Mutations in a nanobody designed against a ClpS domain protein

The target is an adaptor protein ClpS core domain-containing protein from Nitrospirota, possibly shown here as a single domain.

Target sequence: MGPGTKTAERTRDSSYVVEPWNVILLNDEWHTFNEVILQLIKATRCSSKKASDIAWEVHTRGEAICYTGPKERCEHVAVILKEIDLGFRIERMA

Starting nanobody (VHH) sequence: QVQLVETGGGLVQPGGSLRLSCTASGFTIINLIATWYRQAPGKQRELVAVIVPDGDSTNYTDSVRGRFTISRDNTKNMVYLQMNSLKPEDTAVYYCNVGPVTSWGQGTQVTVSS

Structure prediction before any mutation:
Amino acid sequence: MGPGTKTAERTRDSSYVVEPWNVILLNDEWHTFNEVILQLIKATRCSSKKASDIAWEVHTRGEAICYTGPKERCEHVAVILKEIDLGFRIERMA
Amino acid sequence: QVQLVETGGGLVQPGGSLRLSCTASGFTIINLIATWYRQAPGKQRELVAVIVPDGDSTNYTDSVRGRFTISRDNTKNMVYLQMNSLKPEDTAVYYCNVGPVTSWGQGTQVTVSS
């Protein structure tokens, strides 16, 4: 009988859990509501309804989470938001 | 050639109603998001309402929720704002904005006065 027990459980302990990250869109007074919505759809591929709801929350509360996912995906979203100089931050959920 | 023209404003008593219209020309509003803004004298332009392309989702600023209704008629290339239970604080020039259009029309004046 060869060895090889327990390896999978130790590799799955905590070092492989990738916690999601948030992209947080910030309010500004320089873009129209429509410009923000169109860029959100481009960046996140969400529906018009979801983009409108996010933009509305940014307008009323000053900021809102516009995307949640792996860090690399959040960085890609941020690149697209930056194309028209939208303000944002990226932060780990935990 | 691309133009948004707002109409339907006027002088009305408190508690009254008006229906604003926004006519788009030079492009179709199908698949575009439409909004209404307003600007009172000495104040910044503020967002009032938004409607998504198919009309099944709307949002309103808190001060008008329950009193104003945004709607659209894509076949007529028009956006509307039904304003009920008007208050003096609704006095402003009202502007529509559709899709990526960045220019503003002249707007339509709404004056609510006793």

The site is mostly helical and comprises target Thr32 to Glu35, Ile37, Leu38, Ser47 to Lys49, Ser52, Trp56 and His59. Numbering is sequential along each chain, and residues belong to the nanobody unless labelled as the target's. All structures and binding changes are computed, not measured in the laboratory. Each trial mutates the working design, the best so far, which changes only where stated.

Trial 1. Isoleucine in place of Val50, tyrosine in place of Val52 and histidine in place of Asn59, all in CDR2, shift predicted binding unfavorably. Val50 rests on target Phe33 and Trp56, Val52 rests on target Ser48, and Asn59 lies against target Trp56 while hydrogen-bonding to target Asp53. The variant has no reliable pose; three larger side chains may crowd this surface.

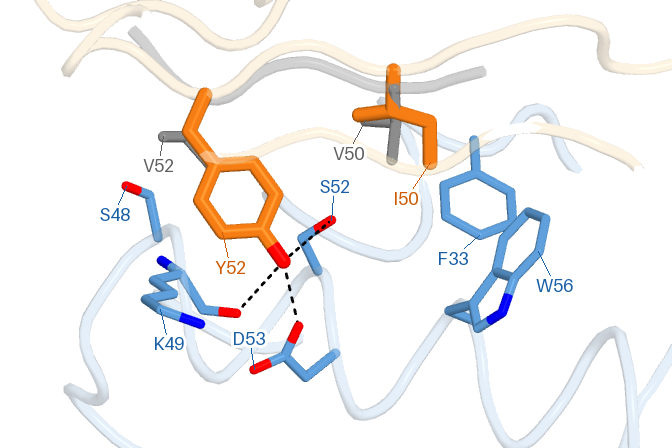
Tyr52 and Ile50 near target Phe33, Ser48 and Trp56, with old side chains gray, new ones orange and target residues blue. Dashes in these pictures mark polar contacts in a single prediction; the text counts only contacts that most of the models share.

Trial 2. With isoleucine in place of Thr35 (CDR1) and valine in place of Thr102 (CDR3), predicted binding goes down. Thr35 packs against target Phe33, and Thr102 grazes target Glu35. Both mutations remove a hydroxyl, which may matter, but the modelled placement is too uncertain to tell.

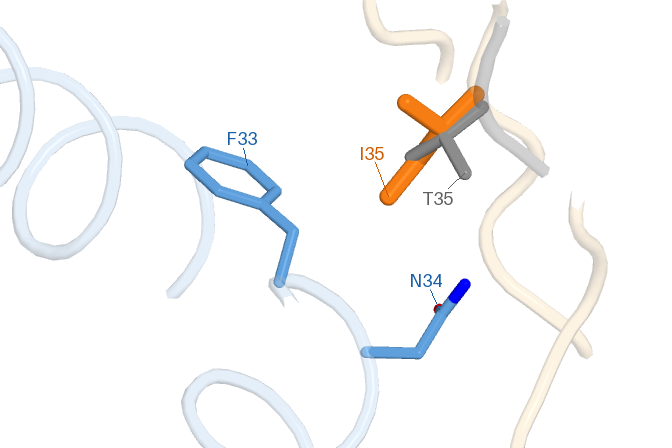
Isoleucine in place of Thr35, with target Phe33 and Asn34.

Trial 3. Tyrosine in place of Ser57 (CDR2) with proline in place of Val98 (CDR3) is a large predicted setback. Ser57 lies against target Lys49, Val98 skims target Asn34, and no dependable pose survives their replacement. The ring may not fit, or proline may distort the backbone between Asn97 and Gly99, both hydrogen-bonded to target Asn34.

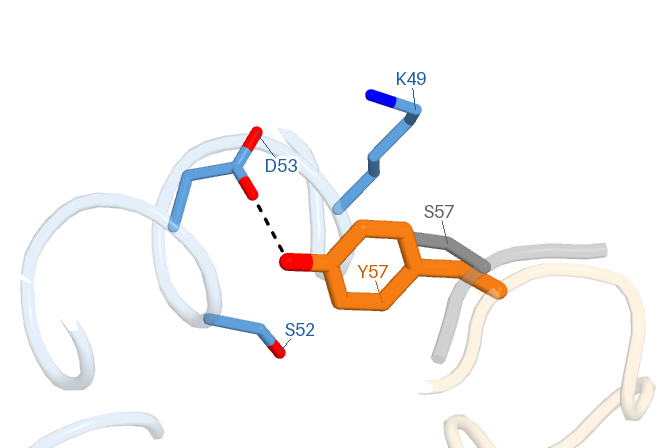
Tyrosine in place of Ser57, with target Lys49, Ser52 and Asp53.

Trial 4. The variant with phenylalanine in place of Ser57, serine in place of Asn59 and threonine in place of Gly99 is expected to bind far less strongly. Its placement is unresolved. A ring again replaces the small residue beside target Lys49, serine shortens the reach toward target Trp56, and threonine may strain the backbone that bonds to target Asn34.

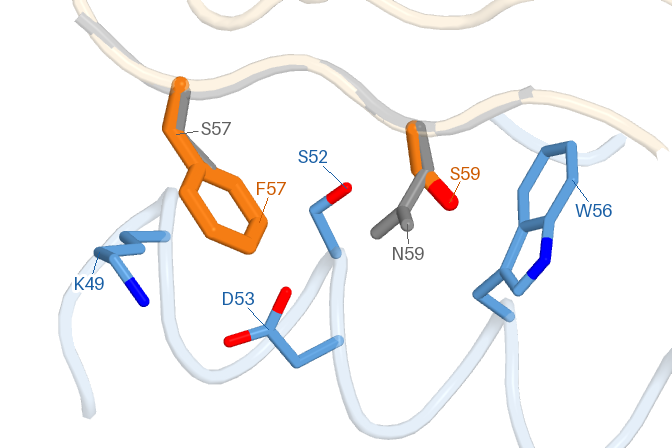
Ser59 and Phe57 laid onto the earlier design's pose, with target Lys49, Asp53 and Trp56.

Trial 5. Substituting lysine in place of Val50 and leucine in place of Asn59 greatly reduces predicted affinity. No trustworthy pose emerges. Lysine would put a charge against the rings of target Phe33 and Trp56, a plausible penalty, while leucine lacks the amide of Asn59.

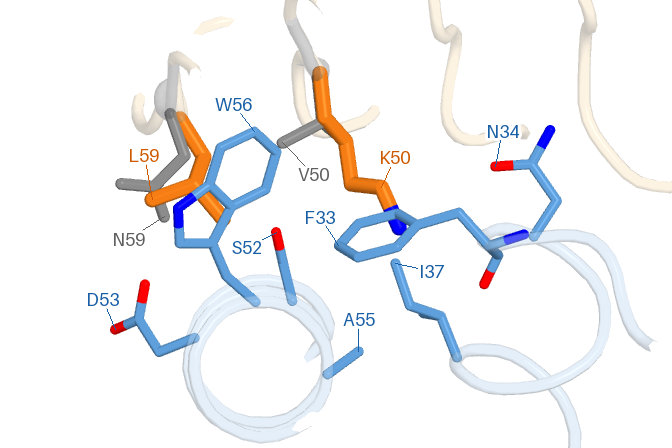
Lys50 and Leu59 laid onto the earlier design's pose, with target Phe33, Asp53 and Trp56.

Trial 6. Judged against the working design, valine in place of Ile33 (CDR1) and tyrosine in place of Pro100 (CDR3) confer greatly improved predicted binding. Like isoleucine, Val33 packs against target Asn34 and Ile37 and makes a backbone hydrogen bond to the former. Tyr100 takes over proline's contact with target Leu38. Thr35 gains a hydrogen bond to target Asn34, while Asn59 loses its bond to target Asp53. The smaller valine may let CDR1 seat better, although neither mutation is tested alone. Both enter the working design.

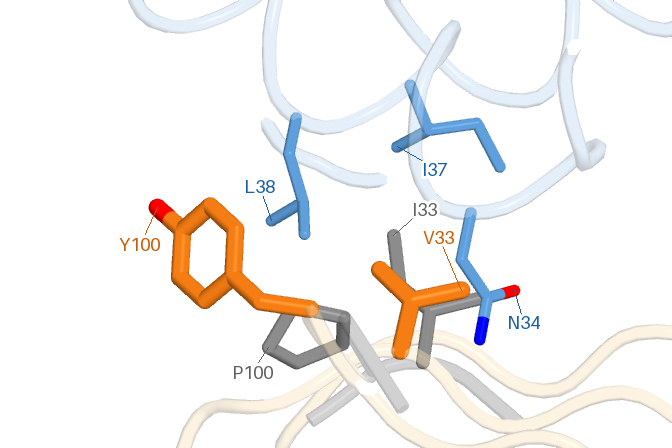
Valine in place of Ile33 and tyrosine in place of Pro100, with target Asn34, Ile37 and Leu38.

Trial 7. Leucine in place of Thr35, valine in place of Asn59 and lysine in place of Asn97 (CDR3) shift predicted binding very unfavorably. Thr35 and Asn97 both hydrogen-bond to target Asn34, and Asn59 rests on target Trp56. The variant cannot be placed reliably. Losing the threonine hydroxyl or crowding a charge into this patch could be responsible.

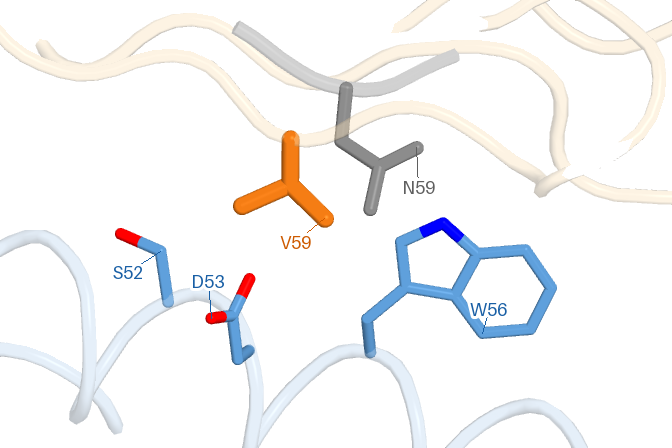
Valine in place of Asn59, with target Ser52, Asp53 and Trp56.

Trial 8. With threonine in place of Leu32 (CDR1) and aspartate in place of Gly55 (CDR2), predicted binding goes up. Neither old residue steadily touches the target, whereas Thr32 now brushes target Leu38 and Asp55 brushes target Lys49, whose charge it complements. The benefit may be largely indirect, since Val33 gains packing against target Leu38 and Asp54 gains a hydrogen bond to target Ser48. Both mutations are carried forward.

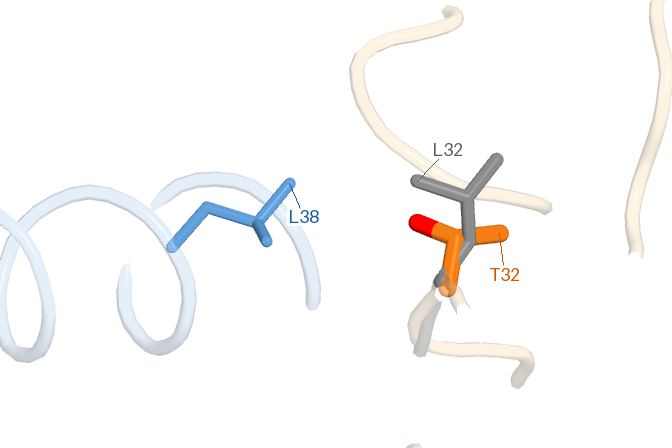
Threonine in place of Leu32, with target Leu38.

Trial 9. Glutamine in place of Thr32 with isoleucine in place of Val33 amounts to a predicted setback. Gln32 loses the light contact with target Leu38, while Ile33 retains all of valine's partners. Val52 gains packing against target Lys49, and Asp54 gains a backbone bond to target Ser48, so the contacts do not readily explain the decline.

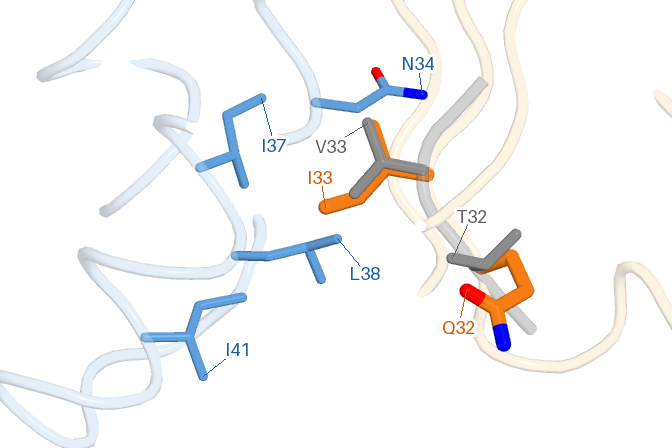
Isoleucine in place of Val33 and glutamine in place of Thr32, with target Asn34, Ile37 and Leu38.

Trial 10. The variant with leucine in place of Asp55, threonine in place of Asn59 and serine in place of Thr102 is predicted to bind much less strongly. Thr59 still meets target Trp56, and Ser102 still grazes target Glu35. Leu55 loses touch with target Lys49, and Pro53 leaves target Ser48, although Asp54 adds a backbone bond there. Removing a negative charge near the lysine may contribute.

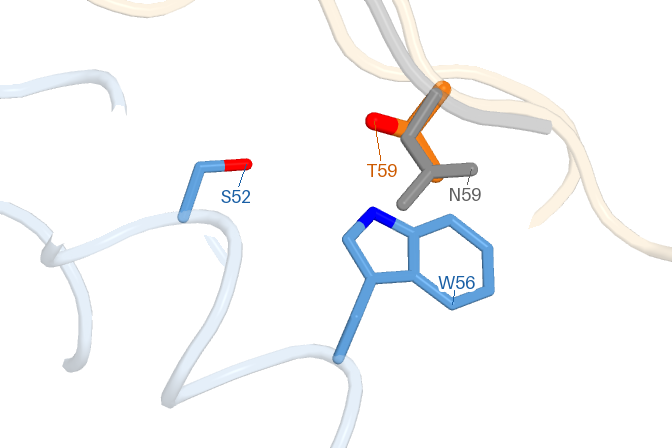
Threonine in place of Asn59, with target Ser52 and Trp56.

Trial 11. Substituting isoleucine in place of Val33 and leucine in place of Asn59 sharply reduces predicted affinity. Ile33 keeps the same partners, and Leu59 adds target Ser52 to the existing contact with target Trp56. The contacts leave the loss unexplained, though each mutation has already appeared in a poorer variant.

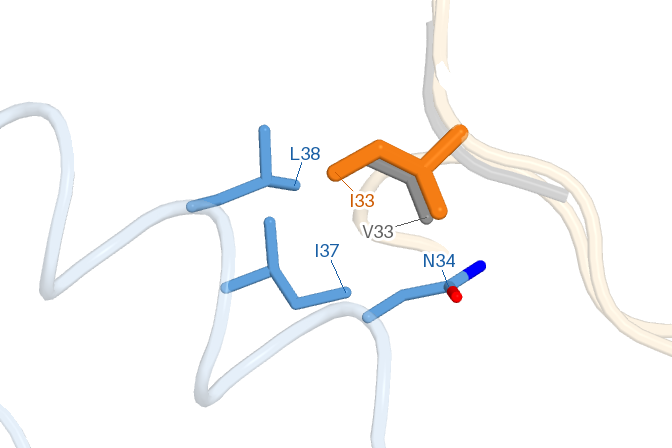
Isoleucine in place of Val33, with target Asn34, Ile37 and Leu38.

Trial 12. Relative to the working design, leucine in place of Asp54 (CDR2) and serine in place of Gly99 confer greatly diminished predicted binding. Leu54 cannot keep the hydrogen bond to target Ser48. Ser99 loses glycine's backbone bond to target Asn34 and only skims that residue and target Leu38. Thr35 also loses its hydrogen bond and Val33 its hold on target Leu38, suggesting that the disturbance spreads to CDR1.

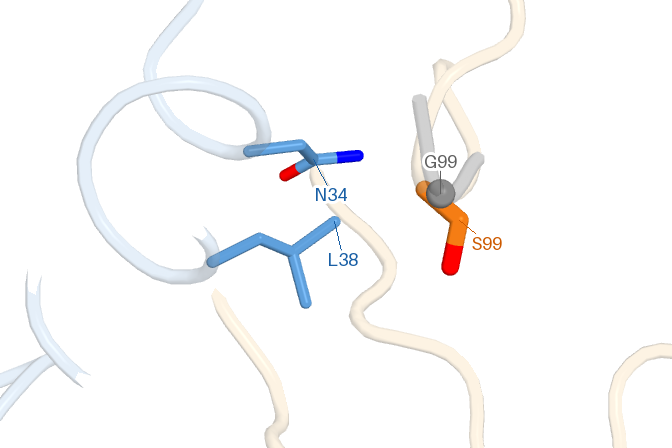
Serine in place of Gly99, with target Asn34 and Leu38.

Trial 13. Isoleucine in place of Thr35 and leucine in place of Asp54 shift predicted binding very unfavorably. The old side chains hydrogen-bond to target Asn34 and Ser48, respectively, and their hydrocarbon replacements cannot. Losing both anchors may be why no convincing pose is found.

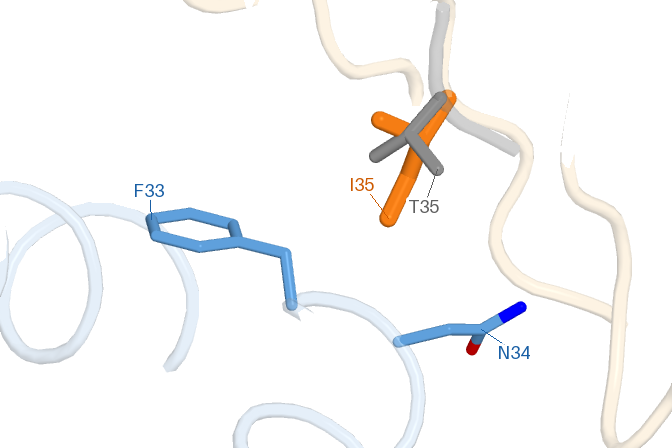
Isoleucine in place of Thr35, with target Phe33 and Asn34.

Trial 14. With serine in place of Val33, tyrosine in place of Gly99 and tryptophan in place of Tyr100, predicted binding falls steeply. Ser33 hydrogen-bonds to target Asn34 but gives up valine's packing, including that against target Ile37 and Leu38. Tyr99 reaches target Leu38 but loses the backbone bond to target Asn34. Trp100 lacks even the light contact Tyr100 has by now with target Leu38. The added rings apparently do not compensate for these losses.

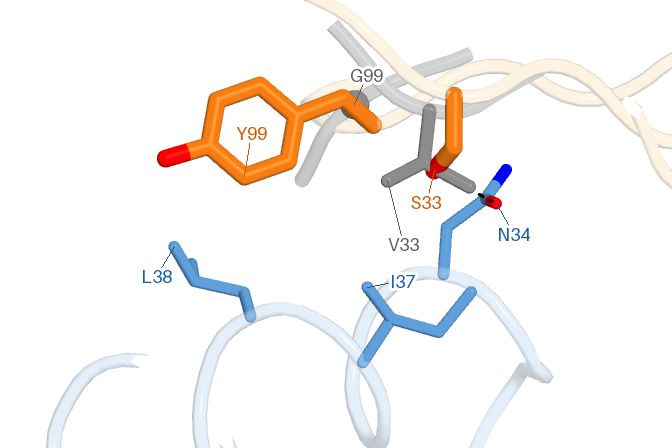
Serine in place of Val33 and tyrosine in place of Gly99, with target Asn34, Ile37 and Leu38.

Trial 15. Threonine in place of Ala34 (CDR1) with aspartate in place of Thr35 is a major predicted setback. Position 34 grazes target Asn34 either way. Asp35 loses threonine's hydrogen bond to that residue and its firm packing against target Phe33, and Val33 leaves target Leu38, although Asp54 engages target Ser48 more closely. A carboxylate probably suits the aromatic neighbor poorly.

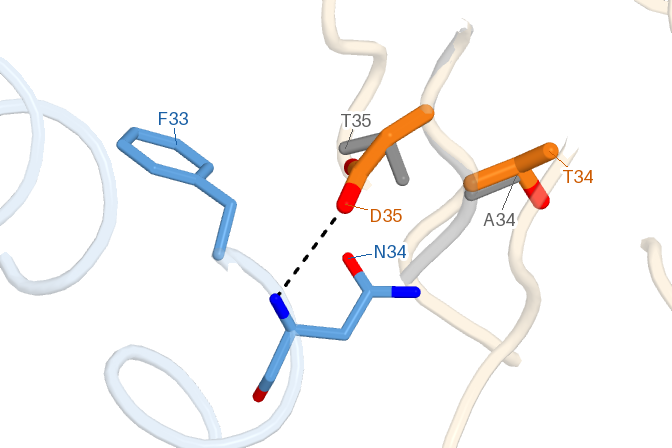
Aspartate in place of Thr35 and threonine in place of Ala34, with target Phe33 and Asn34.

Trial 16. The variant with serine in place of Ile30 (CDR1), glycine in place of Ser57 and leucine in place of Asn97 is expected to bind more strongly. Position 30 stays clear of the target, and Gly57 gives up contact with target Lys49. Leu97 keeps the backbone bond to target Asn34 and trades the side-chain bond for packing against target Thr32. Thr35 gains packing against target Asn34, and Val52 against target Ile37 and Ser52. This closer fit may outweigh the loss of Val33's backbone bond and Pro53's packing against target Ser48. All three mutations join the working design.

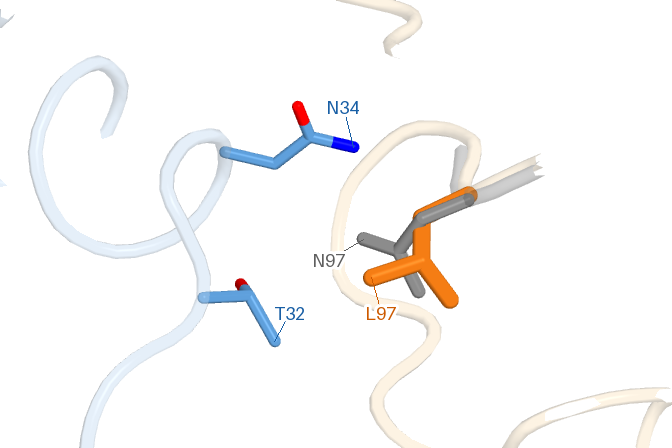
Leucine in place of Asn97, with target Thr32 and Asn34.

Trial 17. Substituting isoleucine in place of Pro53 (CDR2) and glutamate in place of Asp54 greatly reduces predicted affinity. Asp54 packs against and hydrogen-bonds to both target Ser48 and Lys49, whereas Glu54 merely brushes the serine, and Ile53 loses proline's light contact with it. Val33 regains its backbone bond, but packing thins at Val33, Thr35 and Val52. Glutamate may be too long, or the loop may need proline's rigidity.

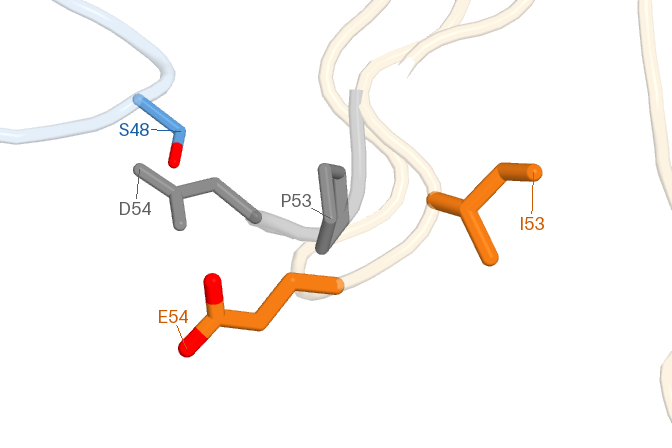
Glu54 and Ile53 with target Ser48, the old binder laid onto the new pose.

The best design overall is that of trial 16, carrying Ser30, Thr32, Val33, Asp55, Gly57, Leu97 and Tyr100. It is predicted to bind far better than the starting nanobody, through a confidently modelled interface.

Final sequence: QVQLVETGGGLVQPGGSLRLSCTASGFTISNTVATWYRQAPGKQRELVAVIVPDDDGTNYTDSVRGRFTISRDNTKNMVYLQMNSLKPEDTAVYYCLVGYVTSWGQGTQVTVSS

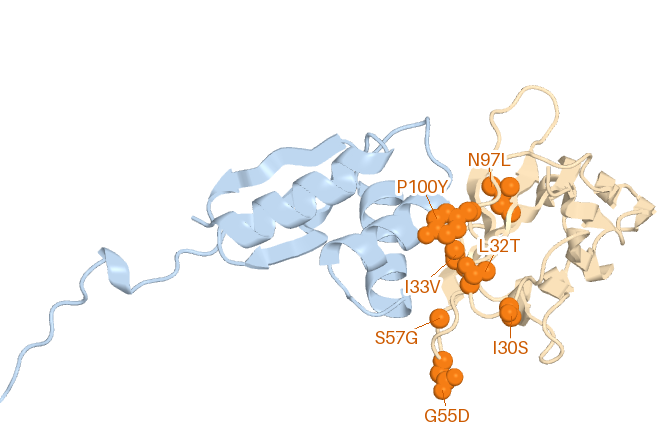
The final complex, with the target pale blue, the binder pale orange and side chains that differ from the start as orange spheres.

Because every trial combines mutations, preferences at single positions remain inferences. Around target Asn34, the predictions favor hydrogen bonds from a small hydroxyl-bearing residue, Thr35, and from the backbones of Leu97 and Gly99. They favor nonpolar packing nearby: compact valines at 33 and 52 against target Ile37, Tyr100 against target Leu38, and Leu97, alongside Thr102, against target Thr32. Target Phe33 and Trp56 are covered by Val50 and framework Leu47, with Asn59 against the tryptophan and framework Tyr37 bonding to the phenylalanine's backbone. At target Ser48 and Lys49, the preference is for a short acidic side chain, Asp54, flanked by Pro53 and Asp55.

The predictions disfavor variants that put a side chain at 99, a ring at 57, a charge at 35 or 50, or a larger or polar residue in place of Val33, as well as every tested replacement of Thr35, Asp54 and Asn59.